# Minibinder variants against a PTS EIIB type-3 domain-containing protein

The target was a PTS EIIB type-3 domain-containing protein from Bacillota.

Target sequence: MLNIVLLCQFGASTGMLAERIKTAAAKRGEEAIVNAYSFSRIRDVIDGADVILLGPQIRFQKAALEKEYADKGVPFTVIDTQAYGMLNGDRIYSDAKARIEEYNKG

Starting binder sequence: SPDKLRDALKNLIDNGGSKEAIDDVYDVISELLDLDYSEFIDDIKEIKEEFKDRAKEEGLEEEYNRIMFVFFS

Predicted structure:
Amino acid sequence: MLNIVLLCQFGASTGMLAERIKTAAAKRGEEAIVNAYSFSRIRDVIDGADVILLGPQIRFQKAALEKEYADKGVPFTVIDTQAYGMLNGDRIYSDAKARIEEYNKG
Amino acid sequence: SPDKLRDALKNLIDNGGSKEAIDDVYDVISELLDLDYSEFIDDIKEIKEEFKDRAKEEGLEEEYNRIMFVFFS
């Protein structure tokens, strides 16, 4: 069971996206915990996360957040802009798993 | 540029939300997000209001709202 954390600027508009990602996992016979937060909440929510997904509008935060939280051992990736806007949960879930696999191999 | 976003949104509405027009809009948005788009935020707000009613009339309100929320979520 993967714990997927979504971070965006304000934390309010991505709840429907979280539901689409959960649905994508269920279609594959998998369970995922998916929750969305403002990126300002990262300290409170990063413990236990398997991956951090960043909204495309905060992509410039990635390098700084990765550096600050390097000791947590949690991979970060930026959600594709079109997938984000179109609520493409299948694409986002697929990319999240690929990032976790990449991280665990390196 | 904001002008590219305006042109892409006009085309989206004129073409009834075709896949090609949608893809083009998101390519333009991705370009803007690579820039410091804070310089263009007032222009983006104007563009949002410019096409809002037409998008609704053409049955594209949900797609239009999704596109615009990328900038504001």

All structures and binding effects described here were predicted by computation, not measured.

## 1. Phe72→Met and Ser73→Met

Binder Phe72 grazed target Phe10, while the terminal Ser73 hydrogen-bonded to target Gln57, Tyr84 and the backbone of Gln9 and Phe10. Changing both to methionine gave a variant that underperformed the starting design in silico. Met72 remained peripheral and Met73 found no stable partner, so losing the serine's hydrogen bonds was a plausible cause.

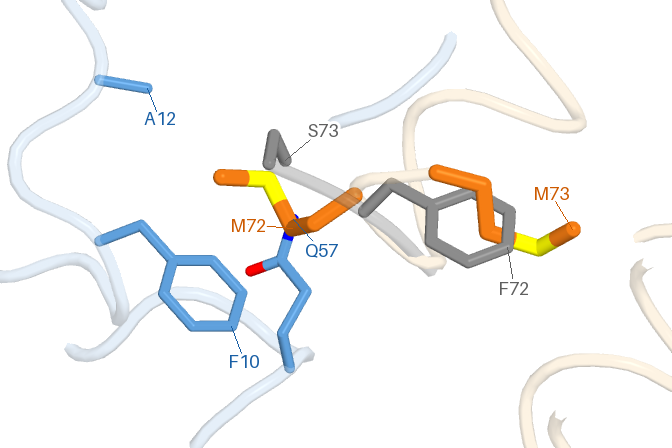
Phe72→Met and Ser73→Met near target Phe10, Ala12 and Gln57, with the old binder overlaid on the new pose, old side chains gray, new ones orange and target residues blue. Each close-up shows one of several predicted models, with close polar atoms joined by dashes; only those that persist from model to model count as bonds in the text.

## 2. Ser30→Asp

Ser30, in binder helix 2, lay just within reach of target Arg59 and Thr81. Its mutation to aspartate outperformed the starting design in silico by a wide margin, and this variant became the working design. Asp30 formed a salt bridge with Arg59 and a hydrogen bond to Thr81. A carboxylate probably suited this spot because it could serve both a positive charge and a hydroxyl donor.

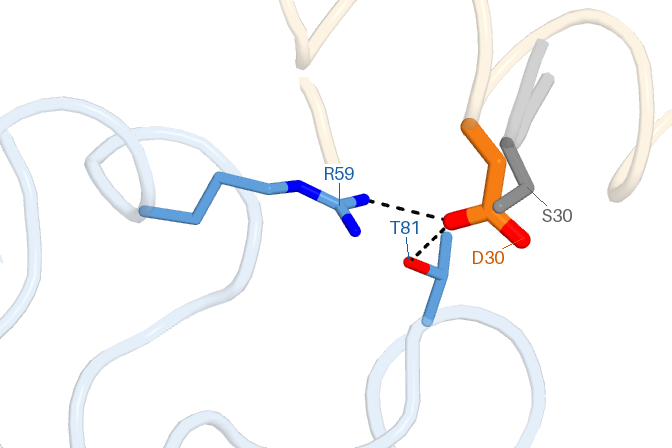
Ser30→Asp beside target Arg59 and Thr81.

## 3. Tyr26→Phe and Phe69→Tyr

Binder Tyr26, in helix 2, rested against target Thr81, Gln82, Gly85 and Met86; Phe69, in helix 4, lay on target Ser13, Thr14, Tyr84 and Leu87. In silico, exchanging the two ring types underperformed the working design. Phe26 kept the tyrosine's contacts, but Tyr69 retained only Ser13, suggesting that an added hydroxyl fitted poorly there.

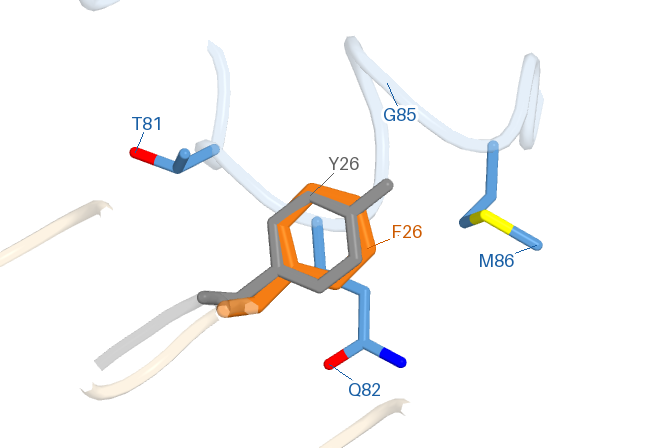
Tyr26→Phe with target Thr81, Gln82, Gly85 and Met86.

## 4. Tyr26→His and Ile29→Lys

These mutations replaced the binder ring spanning target Thr81, Gln82, Gly85 and Met86, and the nearby isoleucine touching Thr81. The variant underperformed severely in silico. No reliable binding arrangement was predicted, so its contacts could not be interpreted. Putting polar side chains into a hydrophobic patch may have been responsible.

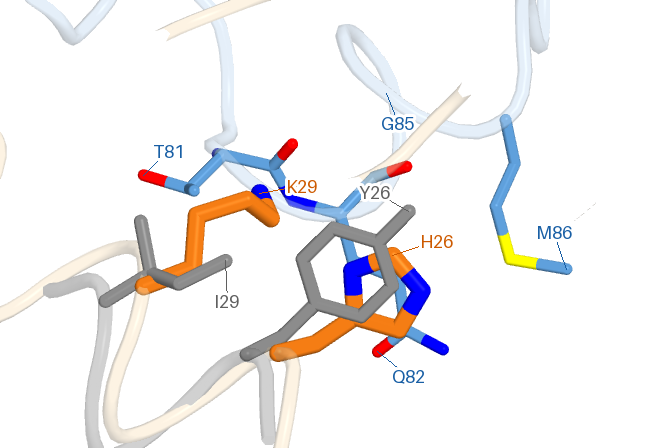
Tyr26→His and Ile29→Lys, overlaid on the earlier design's pose, near target Thr81, Gln82, Gly85 and Met86.

## 5. Asp23→Ser and Ser73→Met

Binder Asp23 hydrogen-bonded to target Gln82, and Ser73 to target Gln57, Tyr84 and the Phe10 backbone. With serine at 23 and methionine at 73, the design greatly underperformed in silico. Ser23 only brushed Gln82. Met73 lay against Thr14 and Tyr84 and bonded to Gln57 through its backbone, but lost the Phe10 link, while binder Phe69 left Thr14 and Tyr84. The longer terminal side chain may have displaced that ring.

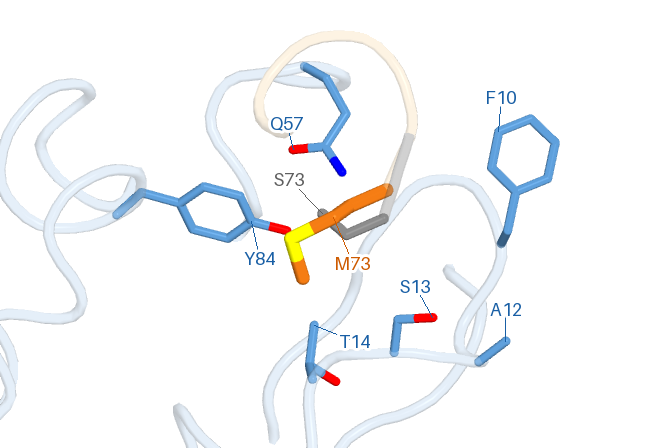
Ser73→Met with target Phe10, Thr14, Gln57 and Tyr84.

## 6. Asp24→Asn and Ser38→Leu

Neither Asp24, in binder helix 2, nor Ser38, in helix 3, had a lasting target contact. The variant carrying asparagine and leucine outperformed the working design in silico and replaced it. Leu38 reached target Gln9, and binder Ser73 gained a backbone hydrogen bond with target Ala12; Asn24 remained unengaged. The leucine probably extended the interface, although the two mutations were not tested separately.

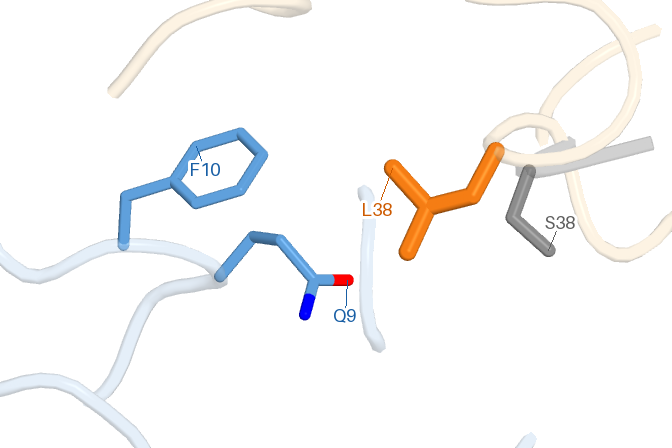
Ser38→Leu beside target Gln9 and Phe10.

## 7. Phe72→Trp and Ser73→Arg

Binder Phe72 skimmed target Phe10 and Ala12, while Ser73 bonded to Gln57, Tyr84 and the backbone of target residues 10–12. Enlarging both to tryptophan and arginine caused marked underperformance in silico. Trp72 stayed marginal. Arg73 still reached Phe10, Gln57 and Tyr84 but lost Gly11 and Ala12, and binder Phe69 again left Thr14 and Tyr84. Added bulk seemed to unseat the binder's C-terminus.

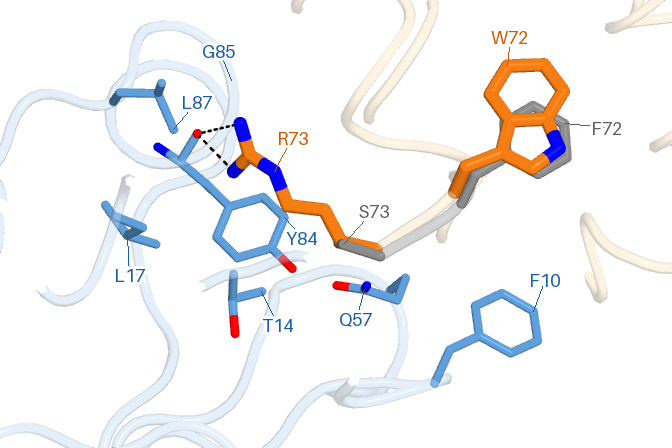
Phe72→Trp and Ser73→Arg with target Phe10, Thr14, Gln57 and Tyr84.

## 8. Tyr26→Ser

Serine alone replaced the binder ring covering target Thr81, Gln82, Gly85 and Met86. In silico, this variant heavily underperformed the working design. Ser26 hydrogen-bonded to Gln82 but reached none of the others, and binder Phe69 lost target Tyr84 and Leu87. A new hydrogen bond apparently could not substitute for broad aromatic packing.

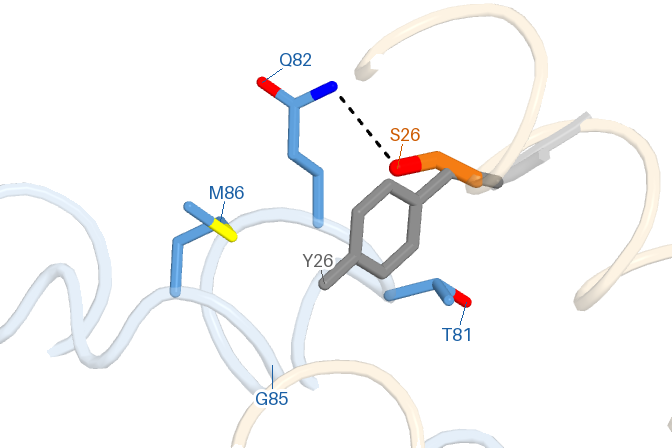
Tyr26→Ser with target Thr81, Gln82, Gly85 and Met86.

## 9. Lys10→Glu and Tyr64→Phe

Lys10, in binder helix 1, and Tyr64, in helix 4, made no persistent contact with the target. The double mutation outperformed in silico and was carried forward in the working design. Neither new residue engaged the target, although binder Arg66 gained a hydrogen bond to the backbone of target Gly85. The contacts did not readily explain the gain, which may have been indirect.

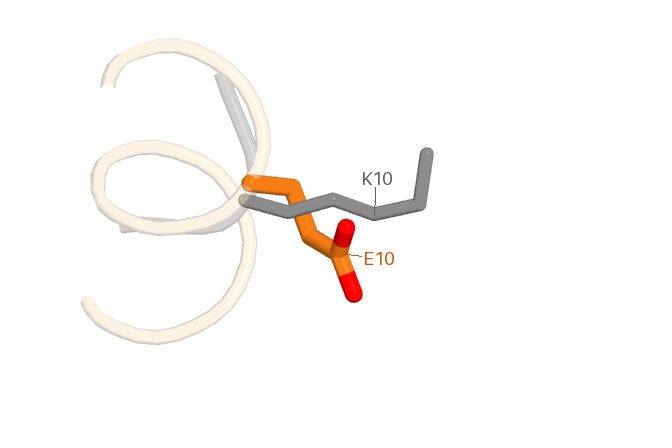
Lys10→Glu, with no target residue close enough to be drawn.

## 10. Phe69→Gln and Phe72→Val

Binder Phe69 by now lay across target Ser13, Thr14, Leu17, Tyr84 and Leu87, whereas Phe72 only skirted target Phe10 and Ala12. Substituting glutamine and valine produced a variant that underperformed substantially in silico. Gln69 held no stable contact, and Val72 was as peripheral as its predecessor. Removing the ring from this largely hydrophobic patch was the likelier cause.

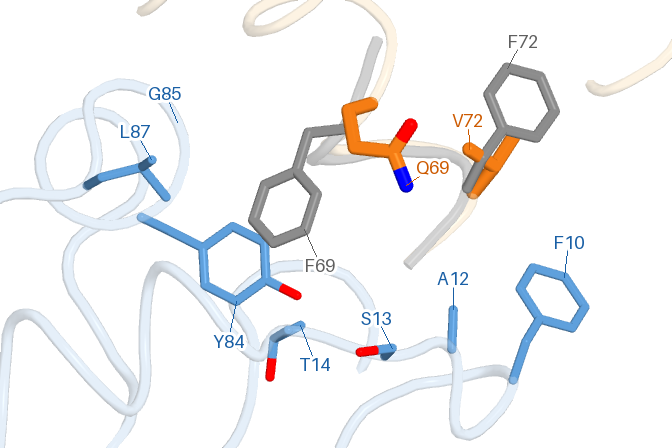
Phe69→Gln and Phe72→Val near target Phe10, Thr14, Tyr84 and Leu87.

## 11. Asp30→Thr and Tyr37→Asn

Binder Asp30 paired with target Arg59 and Thr81, and Tyr37, in helix 3, leaned on target Gln57. The threonine and asparagine variant underperformed in silico. Thr30 preserved the Thr81 hydrogen bond but lost Arg59, while Asn37 moved to target Phe60, which binder Asp36 no longer touched. The missing salt bridge probably contributed, though the lost ring could also have mattered.

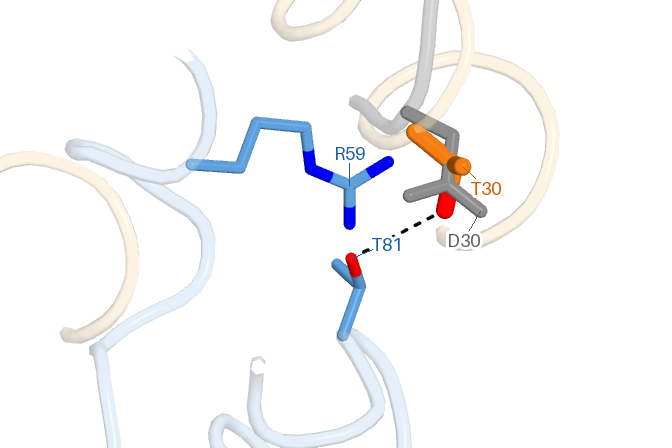
Asp30→Thr beside target Arg59 and Thr81.

## 12. Asp23→Ser

This time binder Asp23, the hydrogen-bond partner of target Gln82, was mutated alone. The variant performed on a par with the working design in silico and was not adopted. Ser23 made only glancing contact with Gln82, so the bond appeared dispensable. This pointed to Ser73→Met as the main liability in variant 5, albeit on an earlier background.

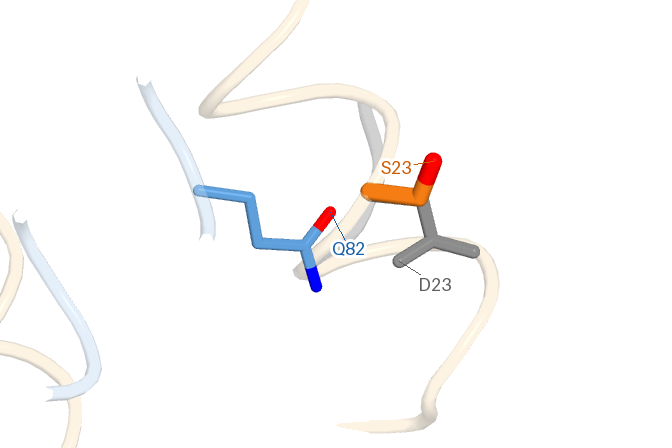
Asp23→Ser beside target Gln82.

## 13. Asp30→Tyr and Val70→Thr

Binder Asp30 bridged target Arg59 and Thr81, and Val70, in helix 4, bonded through its backbone to target Gln57. Together, tyrosine and threonine underperformed by a large margin in silico. Tyr30 lay against Arg59 and Thr81 without the salt bridge or the Thr81 hydrogen bond. Thr70 added contacts with target Ser13, Tyr84 and Leu87, but binder Phe69 lost Tyr84 and Leu38 lost target Gln9. Both the missing charge and the rearrangement may have contributed.

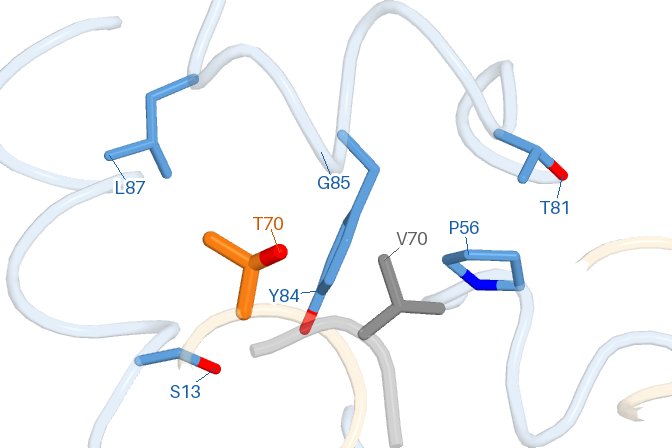
Val70→Thr with target Ser13, Tyr84 and Leu87.

## 14. Asp36→Tyr and Val70→Tyr

Asp36, in a binder loop, touched target Phe60, while the Val70 backbone bonded to target Gln57. Placing tyrosine at both positions led to pronounced underperformance in silico. Tyr36 kept Phe60. Tyr70 pressed against target Pro56, Thr81, Tyr84 and Gly85, hydrogen-bonding to the Thr81 and Gly85 backbones, but binder Tyr26 and Ile29 both lost Thr81. The new ring seemed to compete with helix 2 for the same surface.

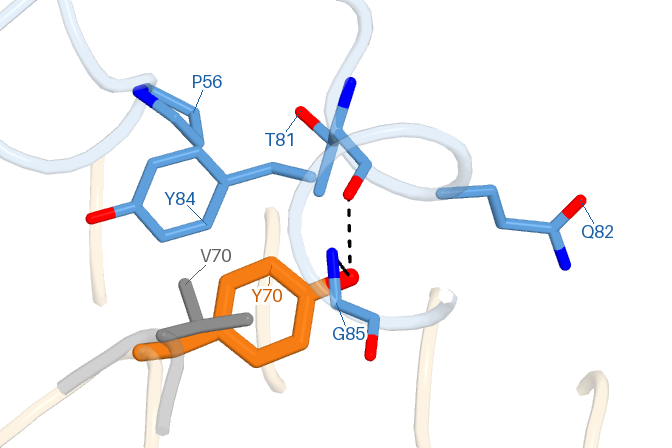
Val70→Tyr with target Pro56, Thr81, Tyr84 and Gly85.

## 15. Tyr26→Phe and Val70→Ala

This variant removed the hydroxyl from binder Tyr26, which covered target Thr81, Gln82, Gly85 and Met86, and shortened Val70, the backbone partner of target Gln57. It underperformed the working design in silico. Phe26 preserved the packing, whereas Ala70 lost the hydrogen bond and only grazed Gln57 and Tyr84. Binder Asp36 and Leu38 also lost their partners, so valine may have helped to position the binder.

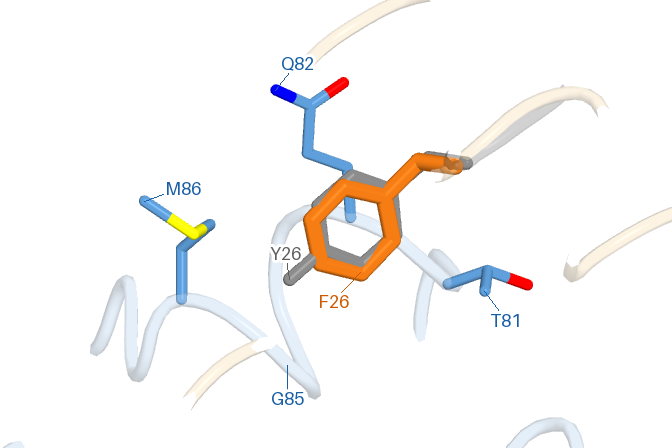
Tyr26→Phe against target Thr81, Gln82, Gly85 and Met86.

## 16. Tyr26→Phe

Binder Tyr26, lying on target Thr81, Gln82, Gly85 and Met86, was next changed to phenylalanine alone. In silico, the result was comparable to the working design, which was retained. Phe26 covered the same residues, suggesting that the ring mattered and its hydroxyl did not. The losses in variants 3 and 15 therefore probably arose from Phe69→Tyr and Val70→Ala.

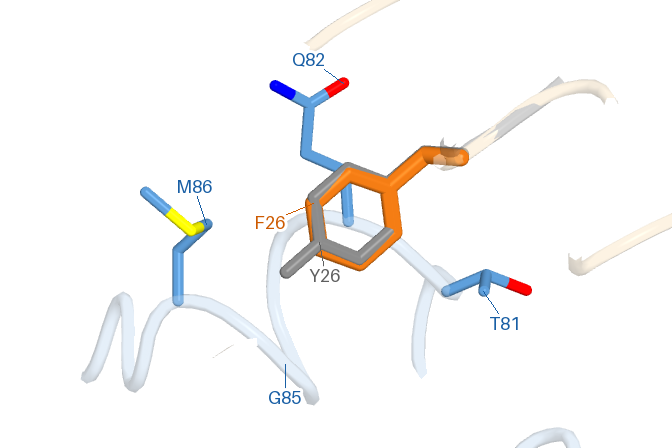
Tyr26→Phe alone, with target Thr81, Gln82, Gly85 and Met86.

## 17. Tyr26→Phe and Leu33→Phe

The same mutation at binder position 26 was combined with phenylalanine in place of Leu33, a helix 2 residue touching target Pro56 and Gln57. The pair roughly matched the working design in silico and was not carried forward. Phe26 packed as before, and Phe33 kept the leucine's partners while adding target Thr81. The site apparently accommodated a larger hydrophobic group without rewarding it.

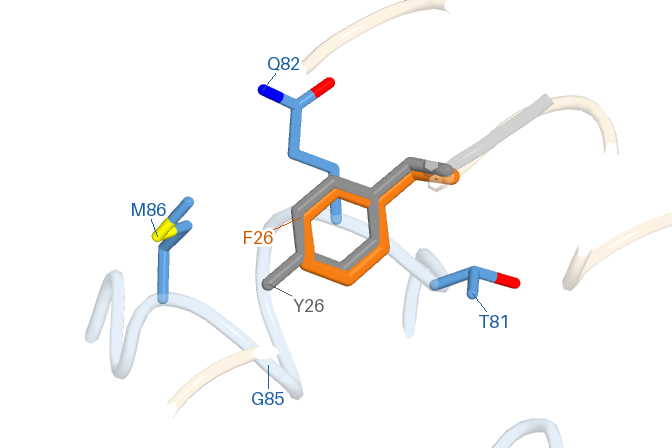
Tyr26→Phe from the double mutation, with target Thr81, Gln82, Gly85 and Met86.

## 18. Val70→Trp

Binder Val70, linked by its backbone to target Gln57, was mutated to tryptophan alone. The variant sharply underperformed in silico. Trp70 lay against target Gln57, Thr81, Tyr84 and Gly85, but the hydrogen bond disappeared, as did contacts from binder Asp36, Leu38 and Arg66 to target Phe60, Gln9 and Leu87, respectively. As with tyrosine, a bulky ring seemed to gain local contacts at the expense of the overall fit.

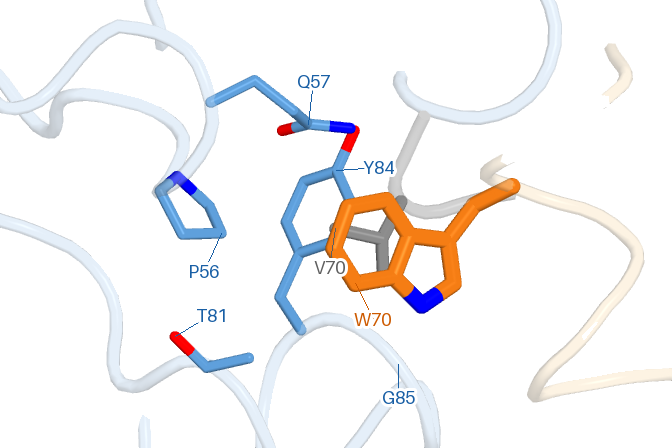
Val70→Trp with target Pro56, Gln57, Thr81, Tyr84 and Gly85.

## Final design and target preferences

Variant 9 was the best design overall, carrying Lys10→Glu, Asp24→Asn, Ser30→Asp, Ser38→Leu and Tyr64→Phe. It far outperformed the starting design in silico, and its interface was predicted with confidence.

Final binder sequence: SPDKLRDALENLIDNGGSKEAIDNVYDVIDELLDLDYLEFIDDIKEIKEEFKDRAKEEGLEEEFNRIMFVFFS

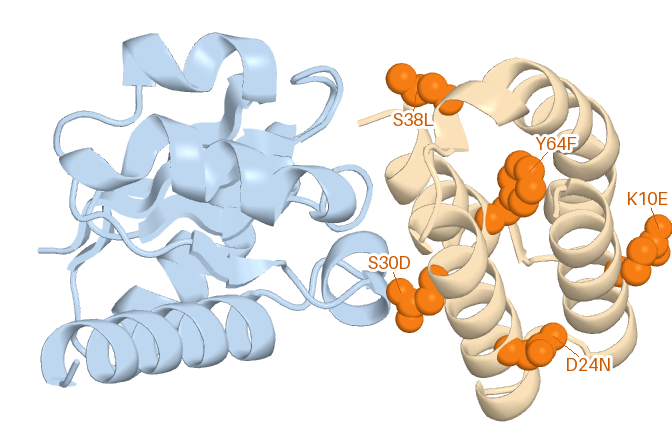
The final complex, with the target pale blue, the binder pale orange and side chains differing from the start as orange spheres.

The predictions favored an interface carried by binder helices 2 and 4 and the C-terminus. Position 30 called for an acidic side chain facing target Arg59 and Thr81, alongside binder Asp34, which also paired with Arg59. Position 26 needed a hydrophobic ring, tyrosine or phenylalanine, over target Thr81, Gln82, Gly85 and Met86. Position 69 favored phenylalanine against target Thr14, Leu17, Tyr84 and Leu87, and position 73 a small serine bonding to Gln57, Tyr84 and the target loop around Phe10. Valine was preferred at 70, and leucine at 38 may have helped by reaching target Gln9. Position 23 tolerated serine, and 33 phenylalanine.

The predictions argued against small polar residues at 26, polar groups at 69, loss of the charge at 30, long side chains at 73, and shrinking, enlarging or adding polarity to Val70, although several of these changes were seen only in paired mutations. Extra contacts were not favored when they displaced those already holding the interface together.